# Editing a minibinder against a 3CxxC-type domain-containing protein

Target sequence: MPRRRRRLEEGPLWSMYPDLHDEVADKLDEVQLDYTFNPNDDDHSKLKAYDTNIMGRFACNNQNCSTKGWSSMKIAITIREYSRDRYNARVYHQRCKRCKKVGEPTLNEESYVDRVVYRIKKWNGVEMERPIWGGGASKGPHESALCEGCKNGHCREGFNDTAWA

Starting binder sequence: NEFDDVYPGEVGLPQLRAYQRRLRFYLRADYVSAADKRAIRELLRRAEAVRTYRQMFEVSAYISYYLENLEEDLEEQRRRAQ

Co-folded model of the target and the binder:
Amino acid sequence: MPRRRRRLEEGPLWSMYPDLHDEVADKLDEVQLDYTFNPNDDDHSKLKAYDTNIMGRFACNNQNCSTKGWSSMKIAITIREYSRDRYNARVYHQRCKRCKKVGEPTLNEESYVDRVVYRIKKWNGVEMERPIWGGGASKGPHESALCEGCKNGHCREGFNDTAWA
Amino acid sequence: NEFDDVYPGEVGLPQLRAYQRRLRFYLRADYVSAADKRAIRELLRRAEAVRTYRQMFEVSAYISYYLENLEEDLEEQRRRAQ
């Protein structure tokens, strides 16, 4: 295949993440909601839609660009509801500031799951307190041990030292 | 390095300061619940504790999402009162 053609082609302008559905479904089950993921990117027959943002990073995979990537707290998503308790979410890609080619995303999956779950609960009239991230239940032992070992229980960070450098 | 720039206009000290001002505005509002005021005080505490770019990014994202949800509900309450 011609290499120029591959270098001129852009990646997709948005993506969907069906592999995150199991986590969404688990959280919705806690409030007796039983939703399934709609793999069809159908913008025509949706019943509801909500635009919001999630966190993540993008990689600039253009080998002719010196930019490696960027972080964003404003990755746009559109959460859509369909009949028979189906949903999906488009995650829109962002373009590199320098070369303008479409970046490749790596999502903060917790933010995706939390925003999708929150919106579906709200559409169903579930009463909720607004979440403050970092104040939820502790992570499982494998993640909590890593985070706590570095940050909290025993890191103590020494006593603030001179700042990181 | 992994610390590339954030996407233009999203995060920086001015943006965090703007979020803090919005939170302080709601903290003084009579129509904001006690539960929300507790949450706002916690978010302000986290903003005061920011020391690194990663912390600034994460705290700004938390505040932005919290404000989005609070403001949606307050606007809905206002429309129903009309």

All structures and effects on binding are computed predictions, not measurements.

## The N-terminal loop and helices 2 and 3

Trial 1 is D4Y+E68I. Binder D4 grazes target K68 and G69, while binder E68 hydrogen-bonds to target Y50 and T52. Modeling suggests a large loss of affinity. No reliable pose emerges; losing the glutamate's hydrogen bonds may contribute, but the two edits cannot be separated.

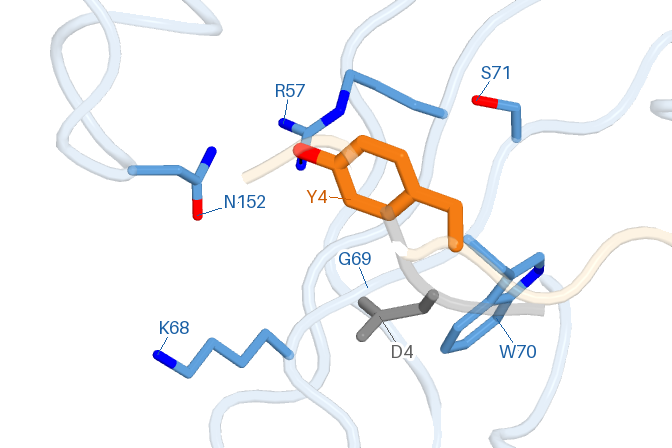
D4Y near target K68 and G69, with the old side chain gray, the new one orange and target residues blue. These views use one predicted model apiece and draw its polar contacts as dashes; a bond that most other predictions lack is treated as absent in the text.

Trial 2, Y66F, removes the hydroxyl from a helix 3 ring lying against target R130 and I132. In prediction, the mutant looks like a wash. The phenylalanine keeps the R130 contact, suggesting that the hydroxyl is dispensable.

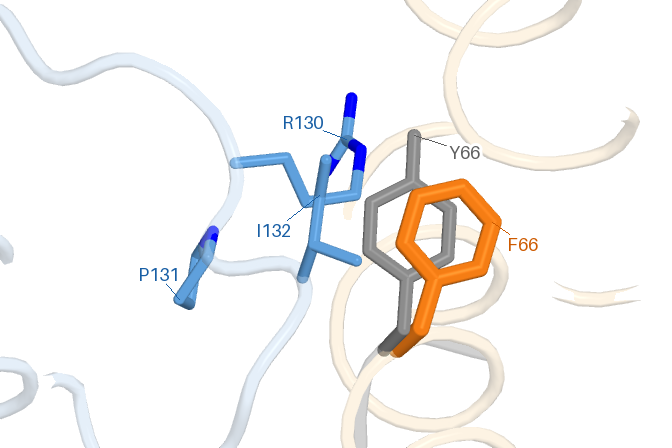
Y66F beside target R130, P131 and I132.

Trial 3, Y7H, changes a loop residue that touches target W70 and Q94 and hydrogen-bonds to the S71 and R95 backbones. Judged against the starting design, the predicted hold is neither firmer nor looser. Histidine meets target W70 and K97, and nearby hydrogen bonds disappear at no evident cost.

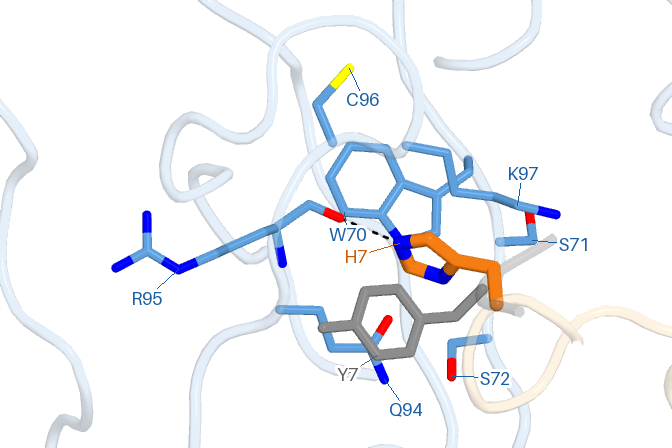
Y7H among target W70, Q94, R95 and K97.

Trial 4, R46M, replaces a helix 2 arginine resting on target W133. Predicted binding stays put. Methionine finds no lasting contact, so the arginine probably contributes little here. The starting binder remains the best design so far.

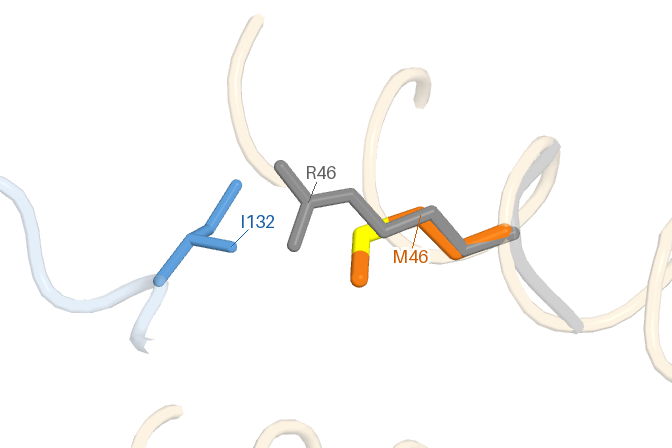
R46M near target I132, with the old binder overlaid on the new pose.

## The middle of helix 3

Trial 5 is E58Y+Y65W. Binder E58 has no stable contact, and binder Y65 leans on target R115 and P131. The model suggests that the pair enhances recognition of the target, and both edits are carried forward. The new Y58 reaches target M55, while the tryptophan lies against target D114, R115 and Y118. Broader aromatic packing may explain the gain, though neither edit is tested alone.

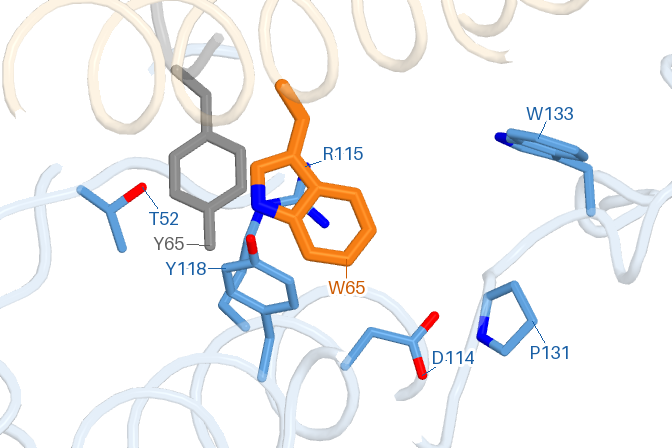
Y65W among target D114, R115, Y118 and P131.

## The edges of the interface

Trial 6, A35S, alters a helix 2 residue with no persistent target contact. Following this edit, the binder is expected to bind about as tightly as the best design so far. Serine also finds no partner, which likely explains the indifference.

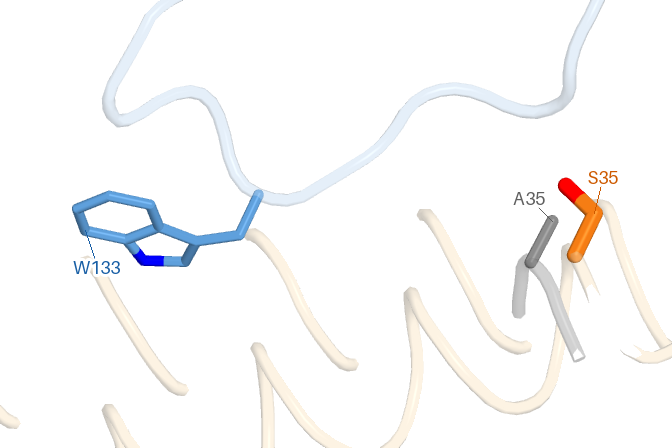
A35S, shown with target W133.

Trial 7, E10F, replaces a loop glutamate that now only brushes target K97. Modeling suggests that the binder retains its affinity. The ring makes no steady contact, so apparently little is lost or gained.

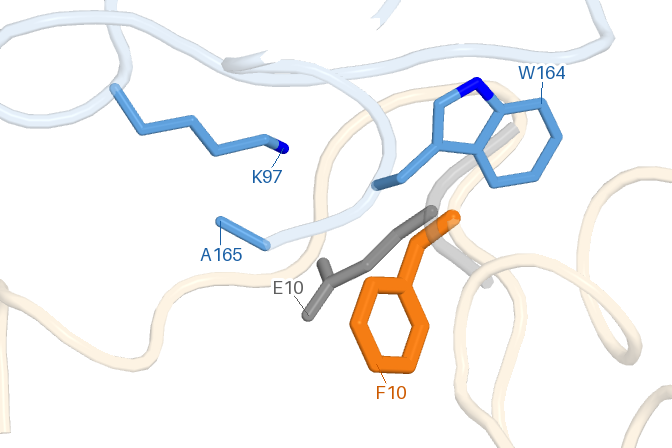
E10F, shown with target K97, W164 and A165.

## Both ends of helix 3

Trial 8, D73P, replaces an aspartate that forms a salt bridge with target K122. The modeled mutant looks like a large step backward. Proline only skims target K122 and R130, and binder E76 also loses its bridge to K122. Both the missing charge and proline's tendency to distort helices are plausible causes.

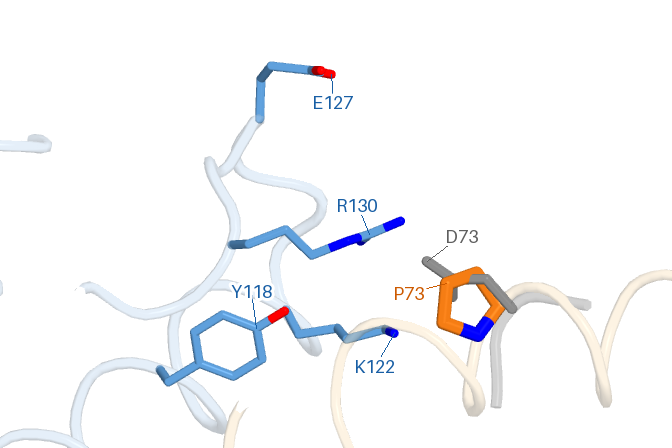
D73P near target Y118, K122 and R130.

Trial 9 is A39W+F57S. Binder A39 has no steady contact, whereas binder F57 nestles among target M55, S71, S72 and M73. Against the best design so far, the predicted hold is far looser. Tryptophan reaches target I132, but serine scarcely meets target M73. Losing the phenyl ring is a likely cause, although A39W may contribute.

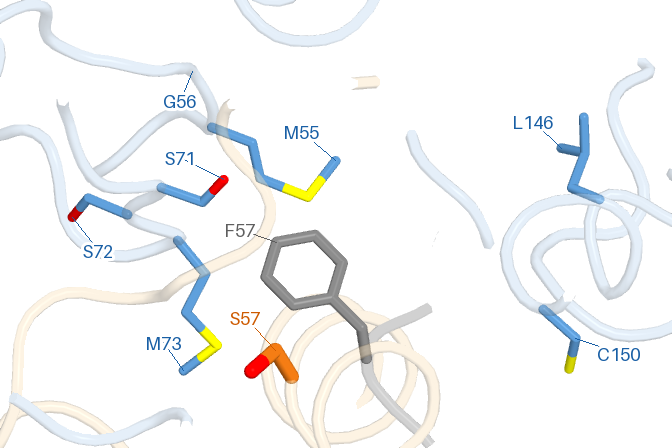
F57S facing target M55, S71, S72 and M73.

Trial 10, F57A+E72D, removes the same ring and shortens a glutamate paired with target R119. Predicted binding goes down sharply. The binder adopts a different pose, with alanine touching only target M73 and aspartate hydrogen-bonding to target Y50. This again points to binder F57 without isolating it.

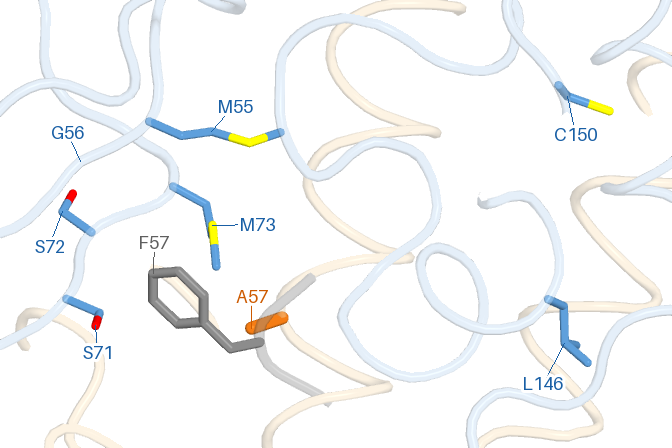
F57A facing target M55, S71, S72 and M73.

## Around target R115, Y118 and I132

Trial 11, N69D, adds a negative charge where helix 3 touches target Y118. The model suggests that this enhances recognition, and the edit joins E58Y+Y65W in the best design so far. Aspartate forms a salt bridge with target R115, hydrogen-bonds to W133 and contacts Y118 and R130. Since its size hardly changes, a better charge match to this basic patch is the likely reason.

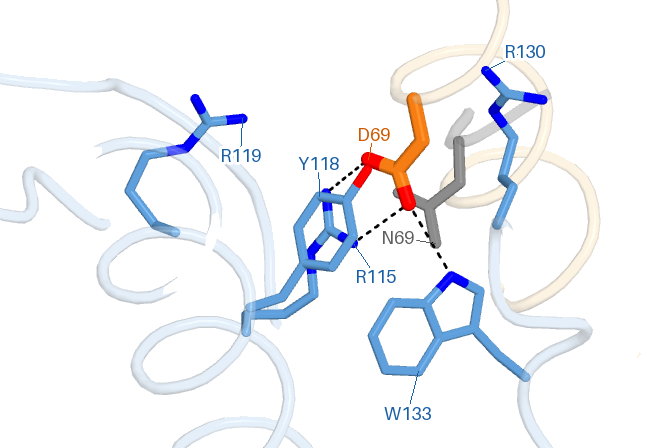
N69D among target R115, Y118, R130 and W133.

Trial 12, A39S+D69M, changes an alanine now touching target I132 and the aspartate bridged to target R115. Following these edits, the binder is expected to bind less tightly. Serine keeps the I132 contact, while methionine lies against target Y118, R130, P131 and W133. The lost salt bridge and hydrogen bond probably matter, though A39S cannot be excluded.

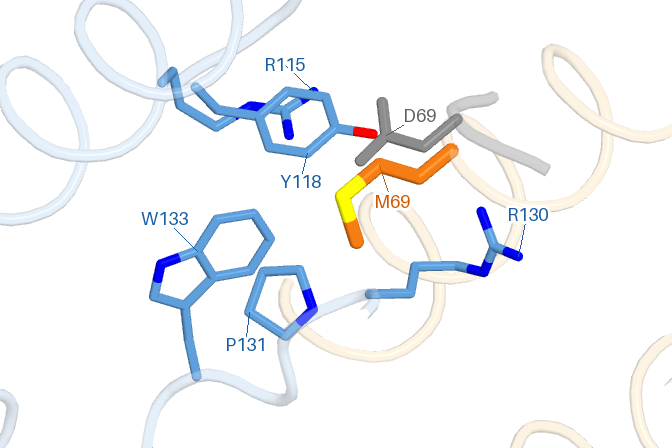
D69M among target R115, Y118, R130, P131 and W133.

Trial 13 is A39R+Q55K, at residues touching target I132 and W164, respectively. Modeling suggests that affinity is retained. Arginine adds a salt bridge to target E129 and a hydrogen bond to the R130 backbone, while lysine hardly reaches W164. Binder D69 switches its bridge from target R115 to K122, and the gains and losses may cancel.

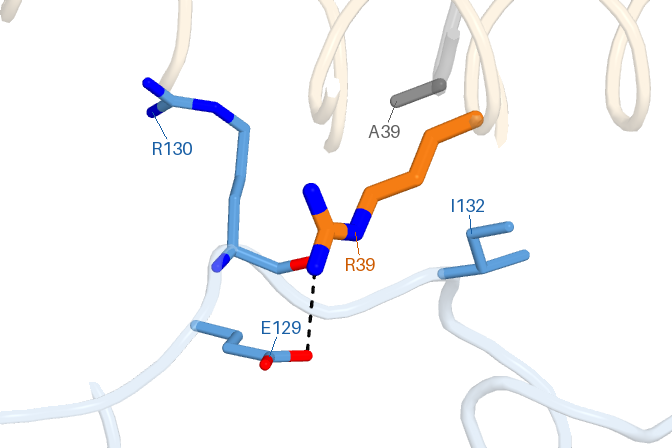
A39R beside target E129, R130 and I132.

## The loop and helical contacts revisited

Trial 14, Y7W, enlarges the ring lying against target W70, C96 and K97. The modeled mutant looks like a wash. Tryptophan keeps these partners and adds target Q94, but the extra contact brings no apparent benefit.

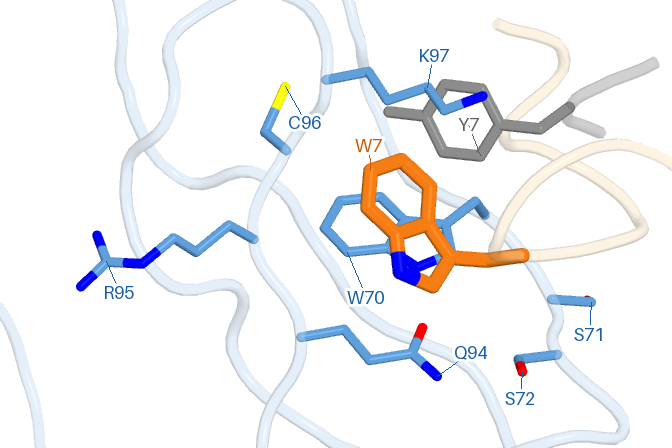
Y7W near target W70, Q94, C96 and K97, with the old binder overlaid on the new pose.

Trial 15, D69F, replaces the aspartate that bonds to target R115 and W133. Judged against the best design so far, the predicted hold is much looser. Phenylalanine contacts target Y118, R130 and P131 but makes neither polar bond, and binder W65 loses its hydrogen bond to the target N53 backbone. This single edit suggests that nonpolar bulk cannot substitute for the carboxylate.

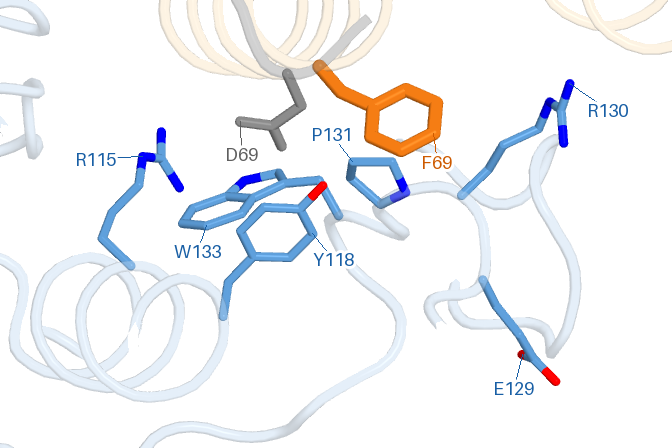
D69F among target R115, Y118, R130 and P131.

Trial 16, V6I, lengthens a loop residue that grazes target G69 and W70. Computed binding stays put. The isoleucine's backbone hydrogen-bonds to target K97, and binder G9 regains a backbone bond with target M73. These added contacts do not explain the unchanged result.

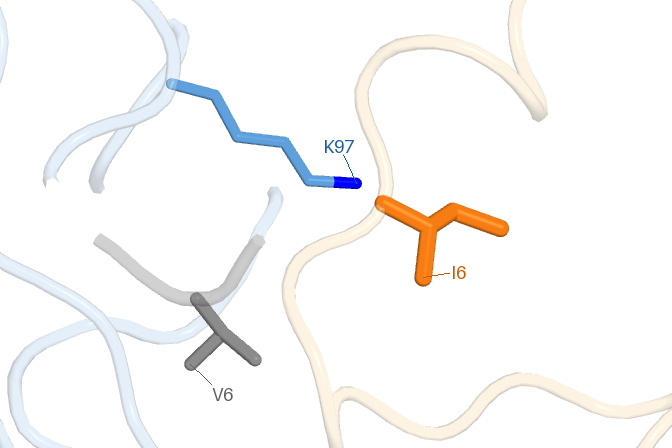
V6I near target K97, with the old binder overlaid on the new pose.

Trial 17, A39L, enlarges the helix 2 residue resting on target I132. The model suggests little effect on recognition. Leucine adds contact with target R130 while binder Y66 loses touch with target P131, possibly an even trade.

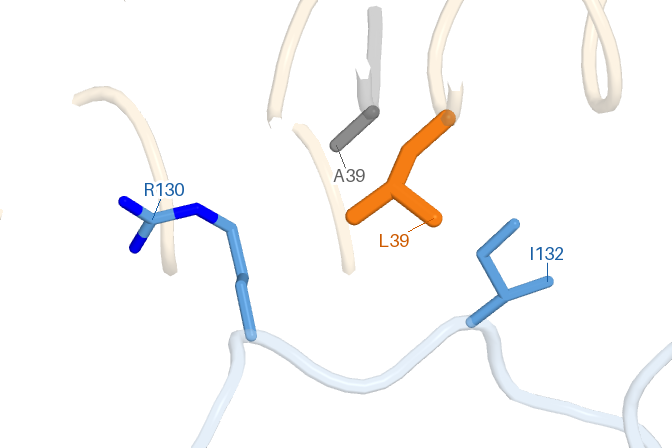
A39L beside target R130 and I132.

## The whole interface

The best design overall carries E58Y+Y65W+N69D and is predicted to bind far better than the start, with a confidently modeled interface.

Final binder sequence: NEFDDVYPGEVGLPQLRAYQRRLRFYLRADYVSAADKRAIRELLRRAEAVRTYRQMFYVSAYISWYLEDLEEDLEEQRRRAQ

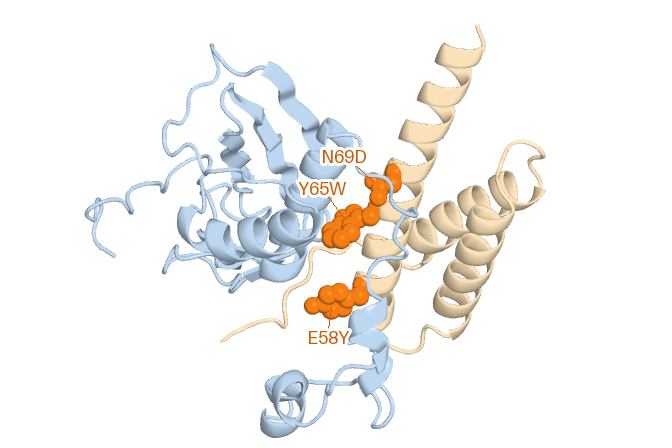
The final complex, with the target pale blue, the binder pale orange and the side chains changed by E58Y+Y65W+N69D as orange spheres.

The predictions favor a binder whose helix 3 presents an aromatic stretch followed by an acidic one. Binder F57 lies against target M55 and M73, and binder Y58, Y62 and W65 also gather around M55; the evidence for Y58 and W65 applies only to the pair. Binder E68, D69, E72 and D73 face the target's basic R115, R119, K122 and R130, with aspartate the preferred residue among those tried at position 69.

The loop and helix 2 appear more permissive. Binder position 7 accepts other aromatic rings, and single edits at 6, 10, 35, 39 and 46 leave predicted binding about the same. The predictions argue against nonpolar residues at 69 and proline at 73. Less certainly, because the edits come in pairs, they also disfavor shrinking F57 or E72 and making E68 nonpolar.